Researcher: How does a small protein grip a site where greasy side chains lie among charged ones, partly on helices and partly on loops? That is the problem posed by this CopG family ribbon-helix-helix protein from Rothia nasimurium.

The target sequence is: MATKKNPAMRRISFNLKEETQQELERLAKTTRIKKTELIKLMIEKNSHLASELNISARKNGQYTNYTNLFIPSEDYENLSNIANESEDESAKVGTVVRGIIEYSLWKKNFLPIF

The starting minibinder is: SLERDVEEQAREIIKKYGLSKEDEERLYRIIRNFKKATGGDLRKVNLLLVQIESVPPEEISEYLRKVDEKTKEKLAAQQ

Predicted complex (target, then binder):
Amino acid sequence: MATKKNPAMRRISFNLKEETQQELERLAKTTRIKKTELIKLMIEKNSHLASELNISARKNGQYTNYTNLFIPSEDYENLSNIANESEDESAKVGTVVRGIIEYSLWKKNFLPIF
Amino acid sequence: SLERDVEEQAREIIKKYGLSKEDEERLYRIIRNFKKATGGDLRKVNLLLVQIESVPPEEISEYLRKVDEKTKEKLAAQQ
């Protein structure tokens, strides 16, 4: 049972804008769902839109709130392909996930079943 | 309690949109079915209600019909 996690999971990391971090914390407090679980739901719901999102690997200091989590390797590979196809050559998996989080919070669109 | 939070949020949605009796019944059916489909996870029910509350007023009735259909489908797939 536990052996399923190690080779099937990849760790991703990225920084969030202060306002994004605060929105995510407020949603977690309101719903009592952990931030990492909310992020996984957002990835599941909205990753299919990620190639259409305005993804930016901005490095100007706006992104100061470090975040990390483990995601299934399949999700990681899909997001990596999206990052590699991006016009922003410095975009990475974390960049794509950050865009998904910002989109999901802006649209309030979180649950995969819709 | 989480149950009170869900009930309060449902009442706020009903009031905000001025839901018809039919849509109000649909909302409570959605809550019941989604709770069952998630194994009693009221946190996810609460998240669903946050999502429903963000829908523009002119779209809410059609949105509730779609959510009702999807929650029934999800529950049936577990049987």

Modeller: The binder's third helix lies across the site, its first offers D5 for a salt bridge to target R32, and its second and fourth meet the target's hydrophobic tail. All structures and effects on binding here are computed, not measured.

Researcher: The first candidate is Y63M, in the binder's fourth helix. The tyrosine only grazes target F114. What happens?

Modeller: It is a large predicted gain, and becomes the working design. M63 settles against F114, as does binder I52, while binder Q51 adds hydrogen bonds to target N109 and the K108 backbone. Flexible methionine probably fits around the target's ring more easily than tyrosine.

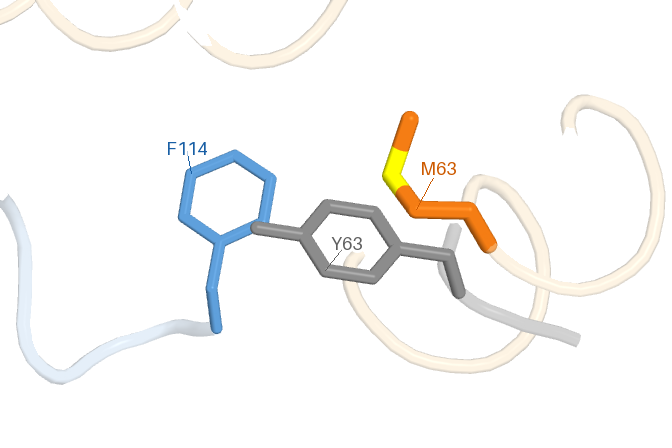
Y63M beside target F114, with the old side chain gray, the new one orange and the target blue. Each close-up shows one of several predicted models, with close polar atoms joined by dashes; the text goes by what most predictions agree on, which may be fewer bonds.

Researcher: What about V67I, a turn along, where valine also touches target F114?

Modeller: It ranks worse. Isoleucine still meets F114, but binder K70 loses its hydrogen bond to that residue's backbone, and binder K74 leaves target I113. The extra carbon may displace the tail.

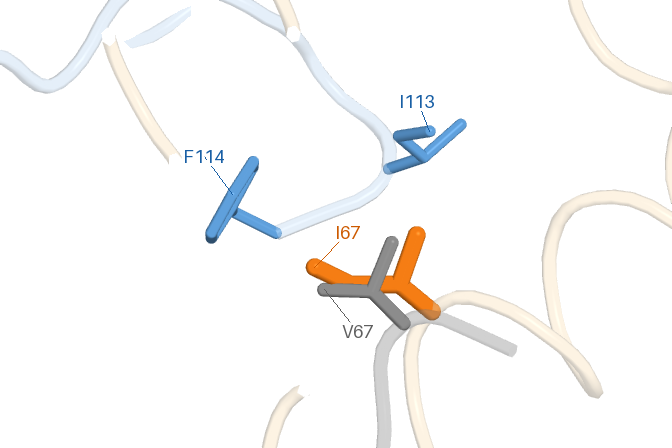
V67I with target I113 and F114.

Researcher: In the third helix, L47 nestles among target L27, T31, I33, L38, F110 and L111. How does L47W fare?

Modeller: It is expected to hurt badly. No reliable binding arrangement emerges, perhaps because tryptophan is too large for this pocket.

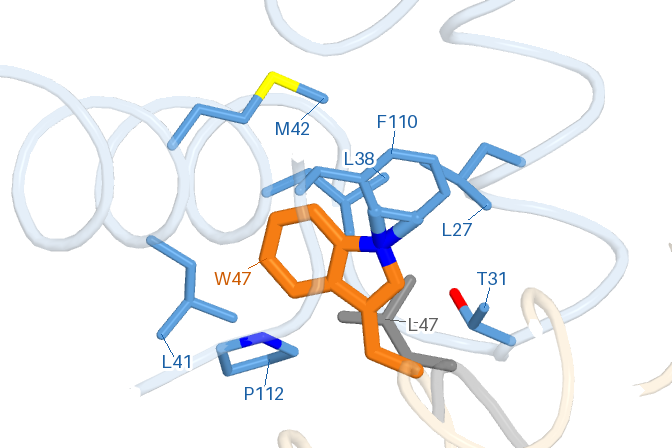
L47W with target L27, T31, L38 and F110.

Researcher: And N46L with K66W? Binder N46 rests against target T31, while K66, in the fourth helix, has no regular partner.

Modeller: The pair ranks far worse. The binder's placement becomes uncertain, and neither change can be blamed alone.

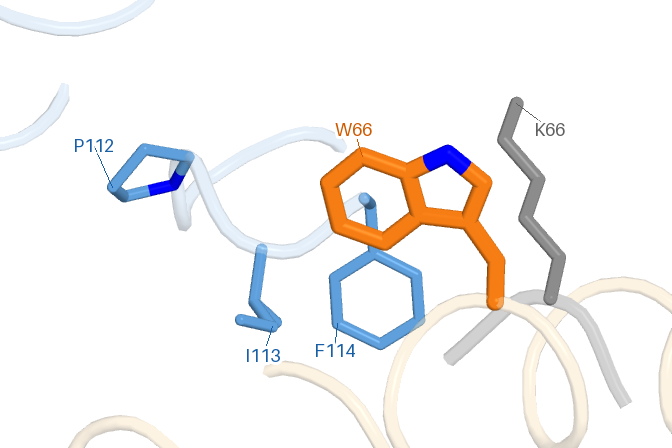
K66W laid onto the earlier design's pose, with target P112, I113 and F114.

Researcher: Back at the leucine in the target's hydrophobic pocket, what does L47R do?

Modeller: It brings a large predicted loss, with no dependable pose. Burying a charge among nonpolar side chains is probably costly.

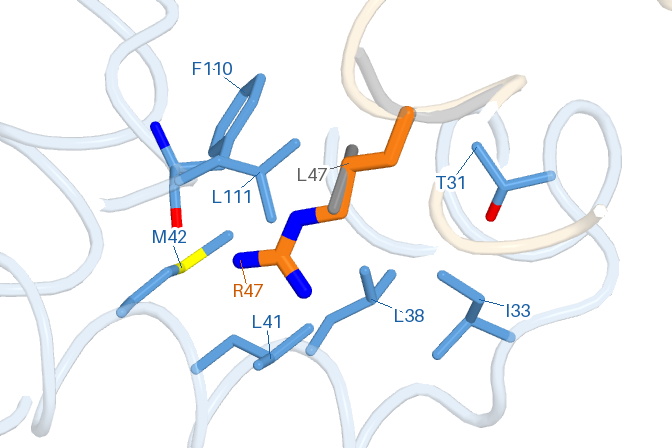
L47R laid onto the earlier design's pose, with target I33, L38, F110 and L111.

Researcher: And L47F, in the same pocket?

Modeller: That is predicted to be very harmful. The binder finds no convincing position, suggesting that a side chain here needs a suitable shape as well as hydrophobicity.

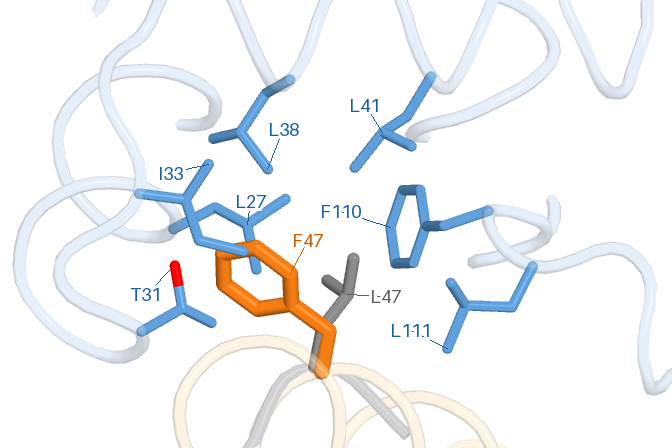
L47F laid onto the earlier design's pose, with target L27, I33, L38 and F110.

Researcher: Suppose L47F comes with S54Q, replacing a third-helix serine that touches target K108?

Modeller: This is a far poorer predicted binder than the working design, again without a clear pose. L47F alone does similar damage, so we learn little about glutamine.

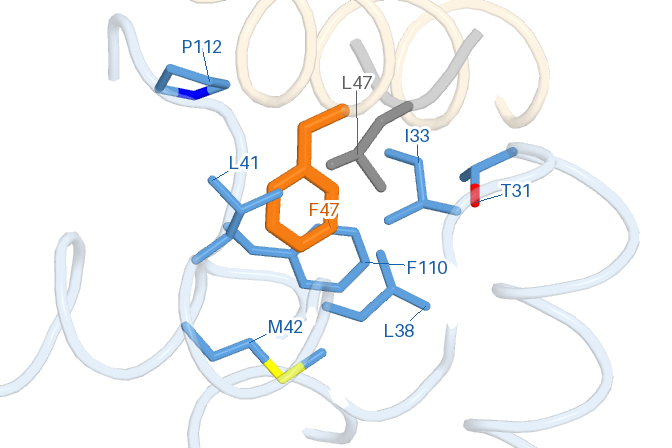
L47F with target T31, I33, L38 and F110.

Researcher: What about L47Y in that pocket, together with I52V, which shortens a side chain touching target F114?

Modeller: It ranks far worse, and the complex is poorly defined. Tyrosine plausibly fits as badly as the other rings, though the valine's share is unknown.

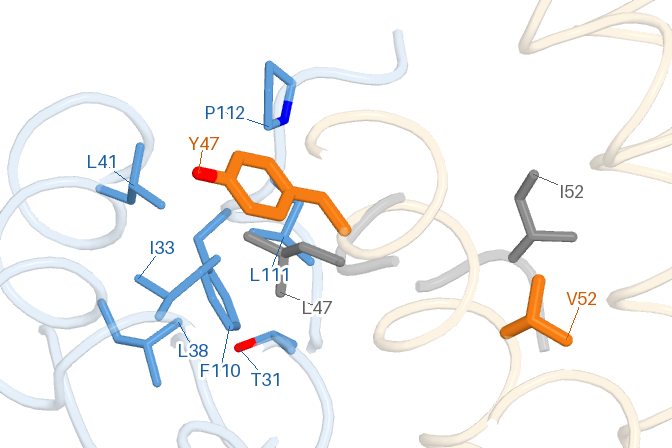
L47Y and I52V with target I33, L38, F110 and L111.

Researcher: R43, also in the third helix, lies against target R32 and I33. Does reversing its charge with R43D matter?

Modeller: It is a large predicted loss. Aspartate keeps both neighbours, and binder Q51 even gains contact with target F110, so the contacts do not explain the result.

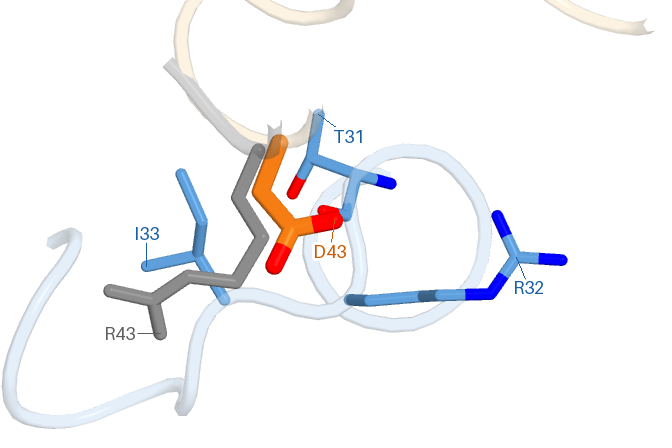
R43D with target T31, R32 and I33.

Researcher: How about N46H with M63F, where the old residues touch target T31 and F114 respectively?

Modeller: Together they are expected to hurt greatly. H46 meets target T30 and hydrogen-bonds to its backbone, but F63 has no lasting contact. Binder I52 leaves F114, Q51 loses its bond to the target's K108 backbone, and K70 trades its F114 hydrogen bond for packing. A rigid ring at 63 may fit poorly, but histidine could also contribute.

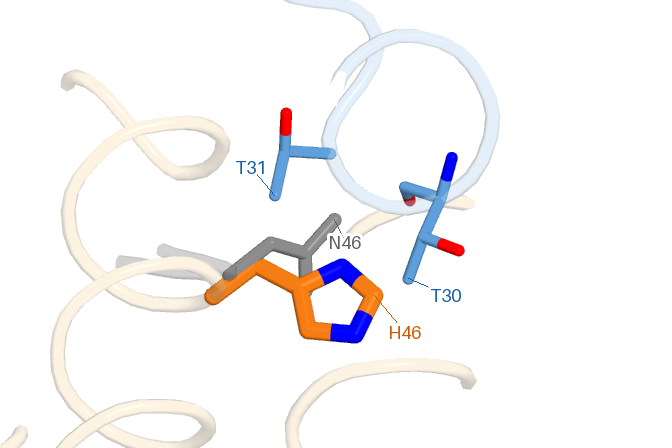
N46H with target T30 and T31.

Researcher: Take M63S with K70V. The methionine touches target F114, while the lysine lies along target I113 and bonds to the F114 backbone.

Modeller: This candidate ranks worse. V70 keeps I113, and binder L48 now reaches it too, but the hydrogen bond goes and S63 has no steady partner. Either lost hold on F114 could be responsible.

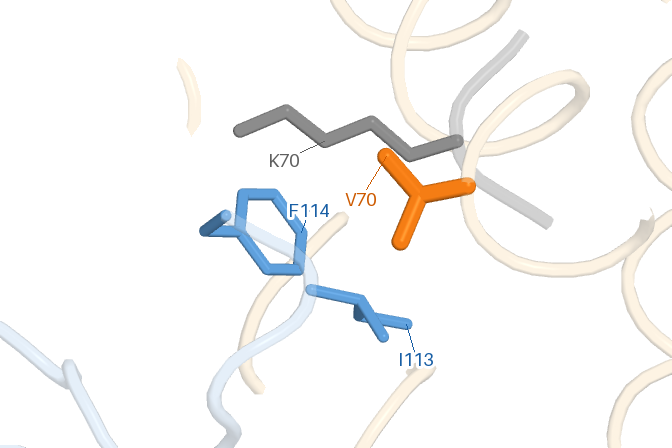
K70V with target I113 and F114.

Researcher: What of A37L in the second helix with D68E in the fourth? Neither old residue consistently touches the target.

Modeller: The pair is predicted to be helpful, and both join Y63M in the working design. L37 just brushes target I113, and E68 has no stable contact. Binder L48 and V67 gain I113 and Q51 gains target F110, while binder T71 leaves I113 and K70 loses its backbone bond to target F114. Repacking around the tail may explain the gain, but neither change can take sole credit.

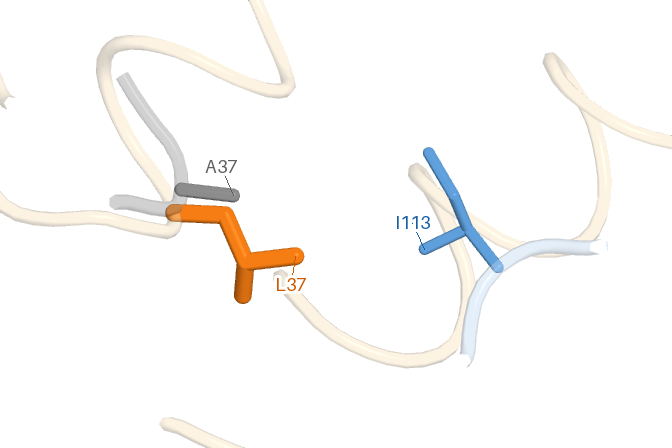
A37L with target I113.

Researcher: On that design, what does N46L with V67I do? N46 touches target T31, and V67 now touches target I113 and F114.

Modeller: It gives a far poorer predicted binder. L46 keeps T31, but I67 holds only F114. Binder L48 shifts from target I113 to L111, Q51 loses its bond to target N109, and K74 leaves target P112. The tail seems disturbed, though the two effects cannot be separated.

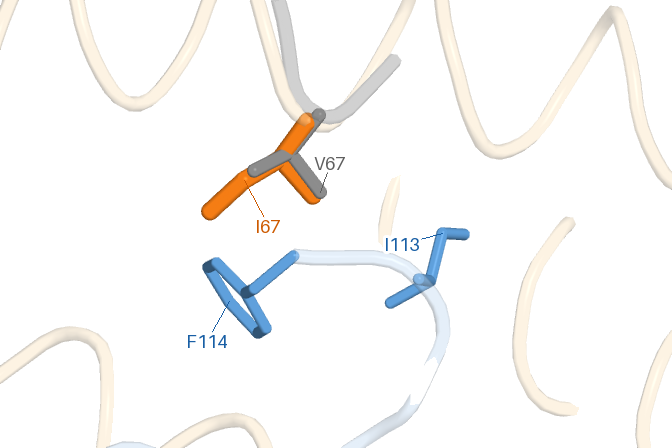
V67I with target I113 and F114.

Researcher: And V50A, trimming a third-helix valine that rests on target L27?

Modeller: That is predicted to be very harmful. No trustworthy pose remains, so valine's bulk probably helps seat the binder against the target helix.

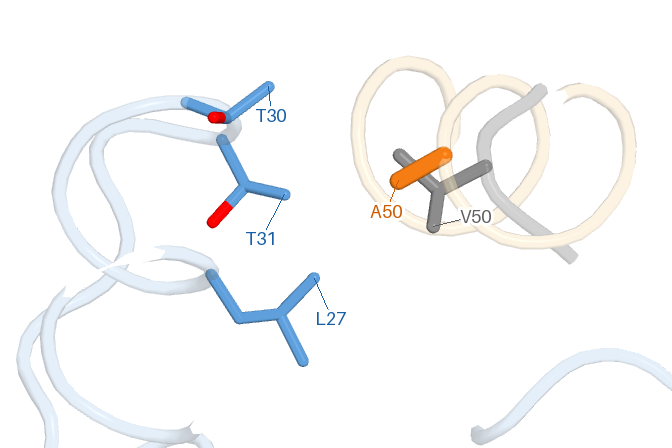
V50A with target L27, T30 and T31.

Researcher: How does K70V do alone, now that the lysine touches just target I113?

Modeller: It ranks far worse. Valine meets target F114 instead, and binder L48 gains target L111. Binder Q51, V67 and K74 lose target F110, I113 and P112 respectively. Lysine's long chain may support the tail in a way that short, branched valine cannot.

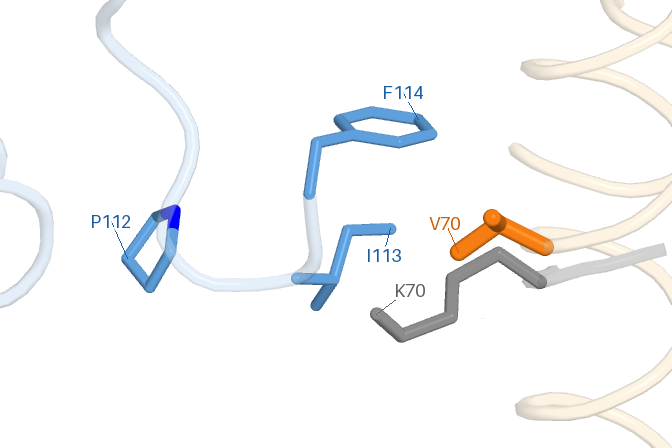
K70V with target P112, I113 and F114.

Researcher: And V67I alone in this working design, where valine meets both target I113 and F114?

Modeller: It is a large predicted loss. Both contacts persist and binder L48 gains target L111, so the contacts offer no clear cause. Every candidate with I67 ranks worse, which suggests limited room.

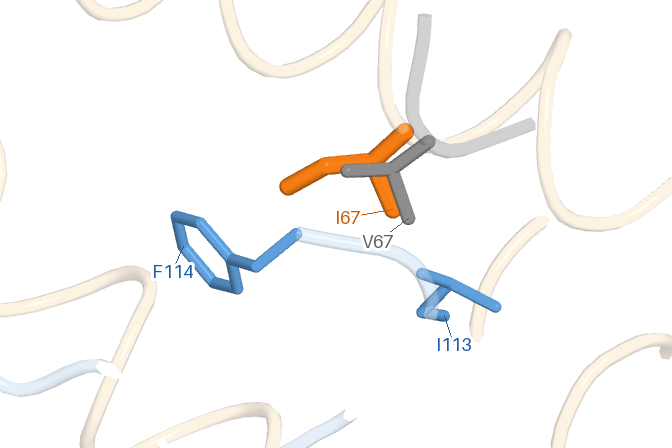
V67I with target I113 and F114.

Researcher: What about L48V? This third-helix leucine also lies against target I113 and F114.

Modeller: It is expected to hurt severely. Valine retains only F114, binder Q51 and I52 both lose that residue, and Q51 loses its bond to target N109. Leucine's reach probably holds the tail where its neighbours can meet it.

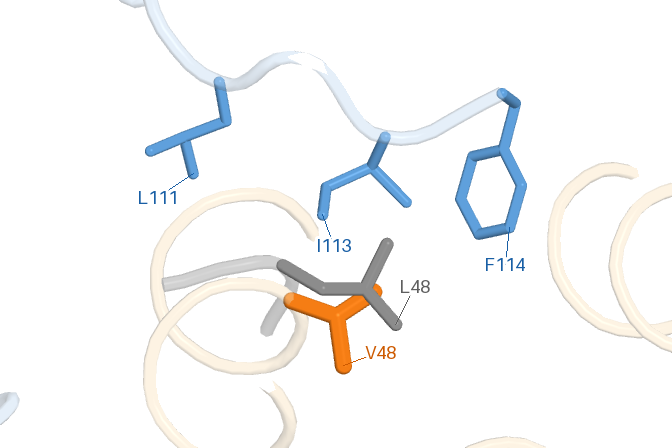
L48V with target L111, I113 and F114.

Researcher: Which design comes out best overall?

Modeller: The one carrying A37L, Y63M and D68E, a far better predicted binder than the start, with a confidently modelled interface.

Its sequence is: SLERDVEEQAREIIKKYGLSKEDEERLYRIIRNFKKLTGGDLRKVNLLLVQIESVPPEEISEMLRKVEEKTKEKLAAQQ

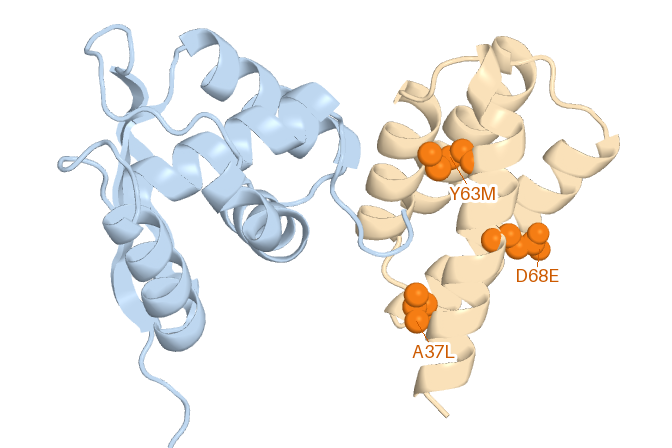
The final complex, with the target pale blue, the binder pale orange and side chains that differ from the start as orange spheres.

Researcher: So what does this target want from a binder?

Modeller: The predictions favor closely fitted aliphatic side chains: leucine at binder position 47 in the hydrophobic pocket, valine at 50 against target L27, and L48, M63 and V67 around the tail ending in target F114. They also favor keeping the long side chains of binder R43 and K70, and taking L37 and E68 as a pair. Binder Q51 supplies hydrogen bonds, D5 a salt bridge, and F34 and I52 further packing, though none of these is changed alone.

They disfavor rings or arginine at 47, shorter side chains at 48, 50 and 70, isoleucine at 67 and aspartate at 43. Around the tail, a single carbon added or removed can cost much of the predicted binding.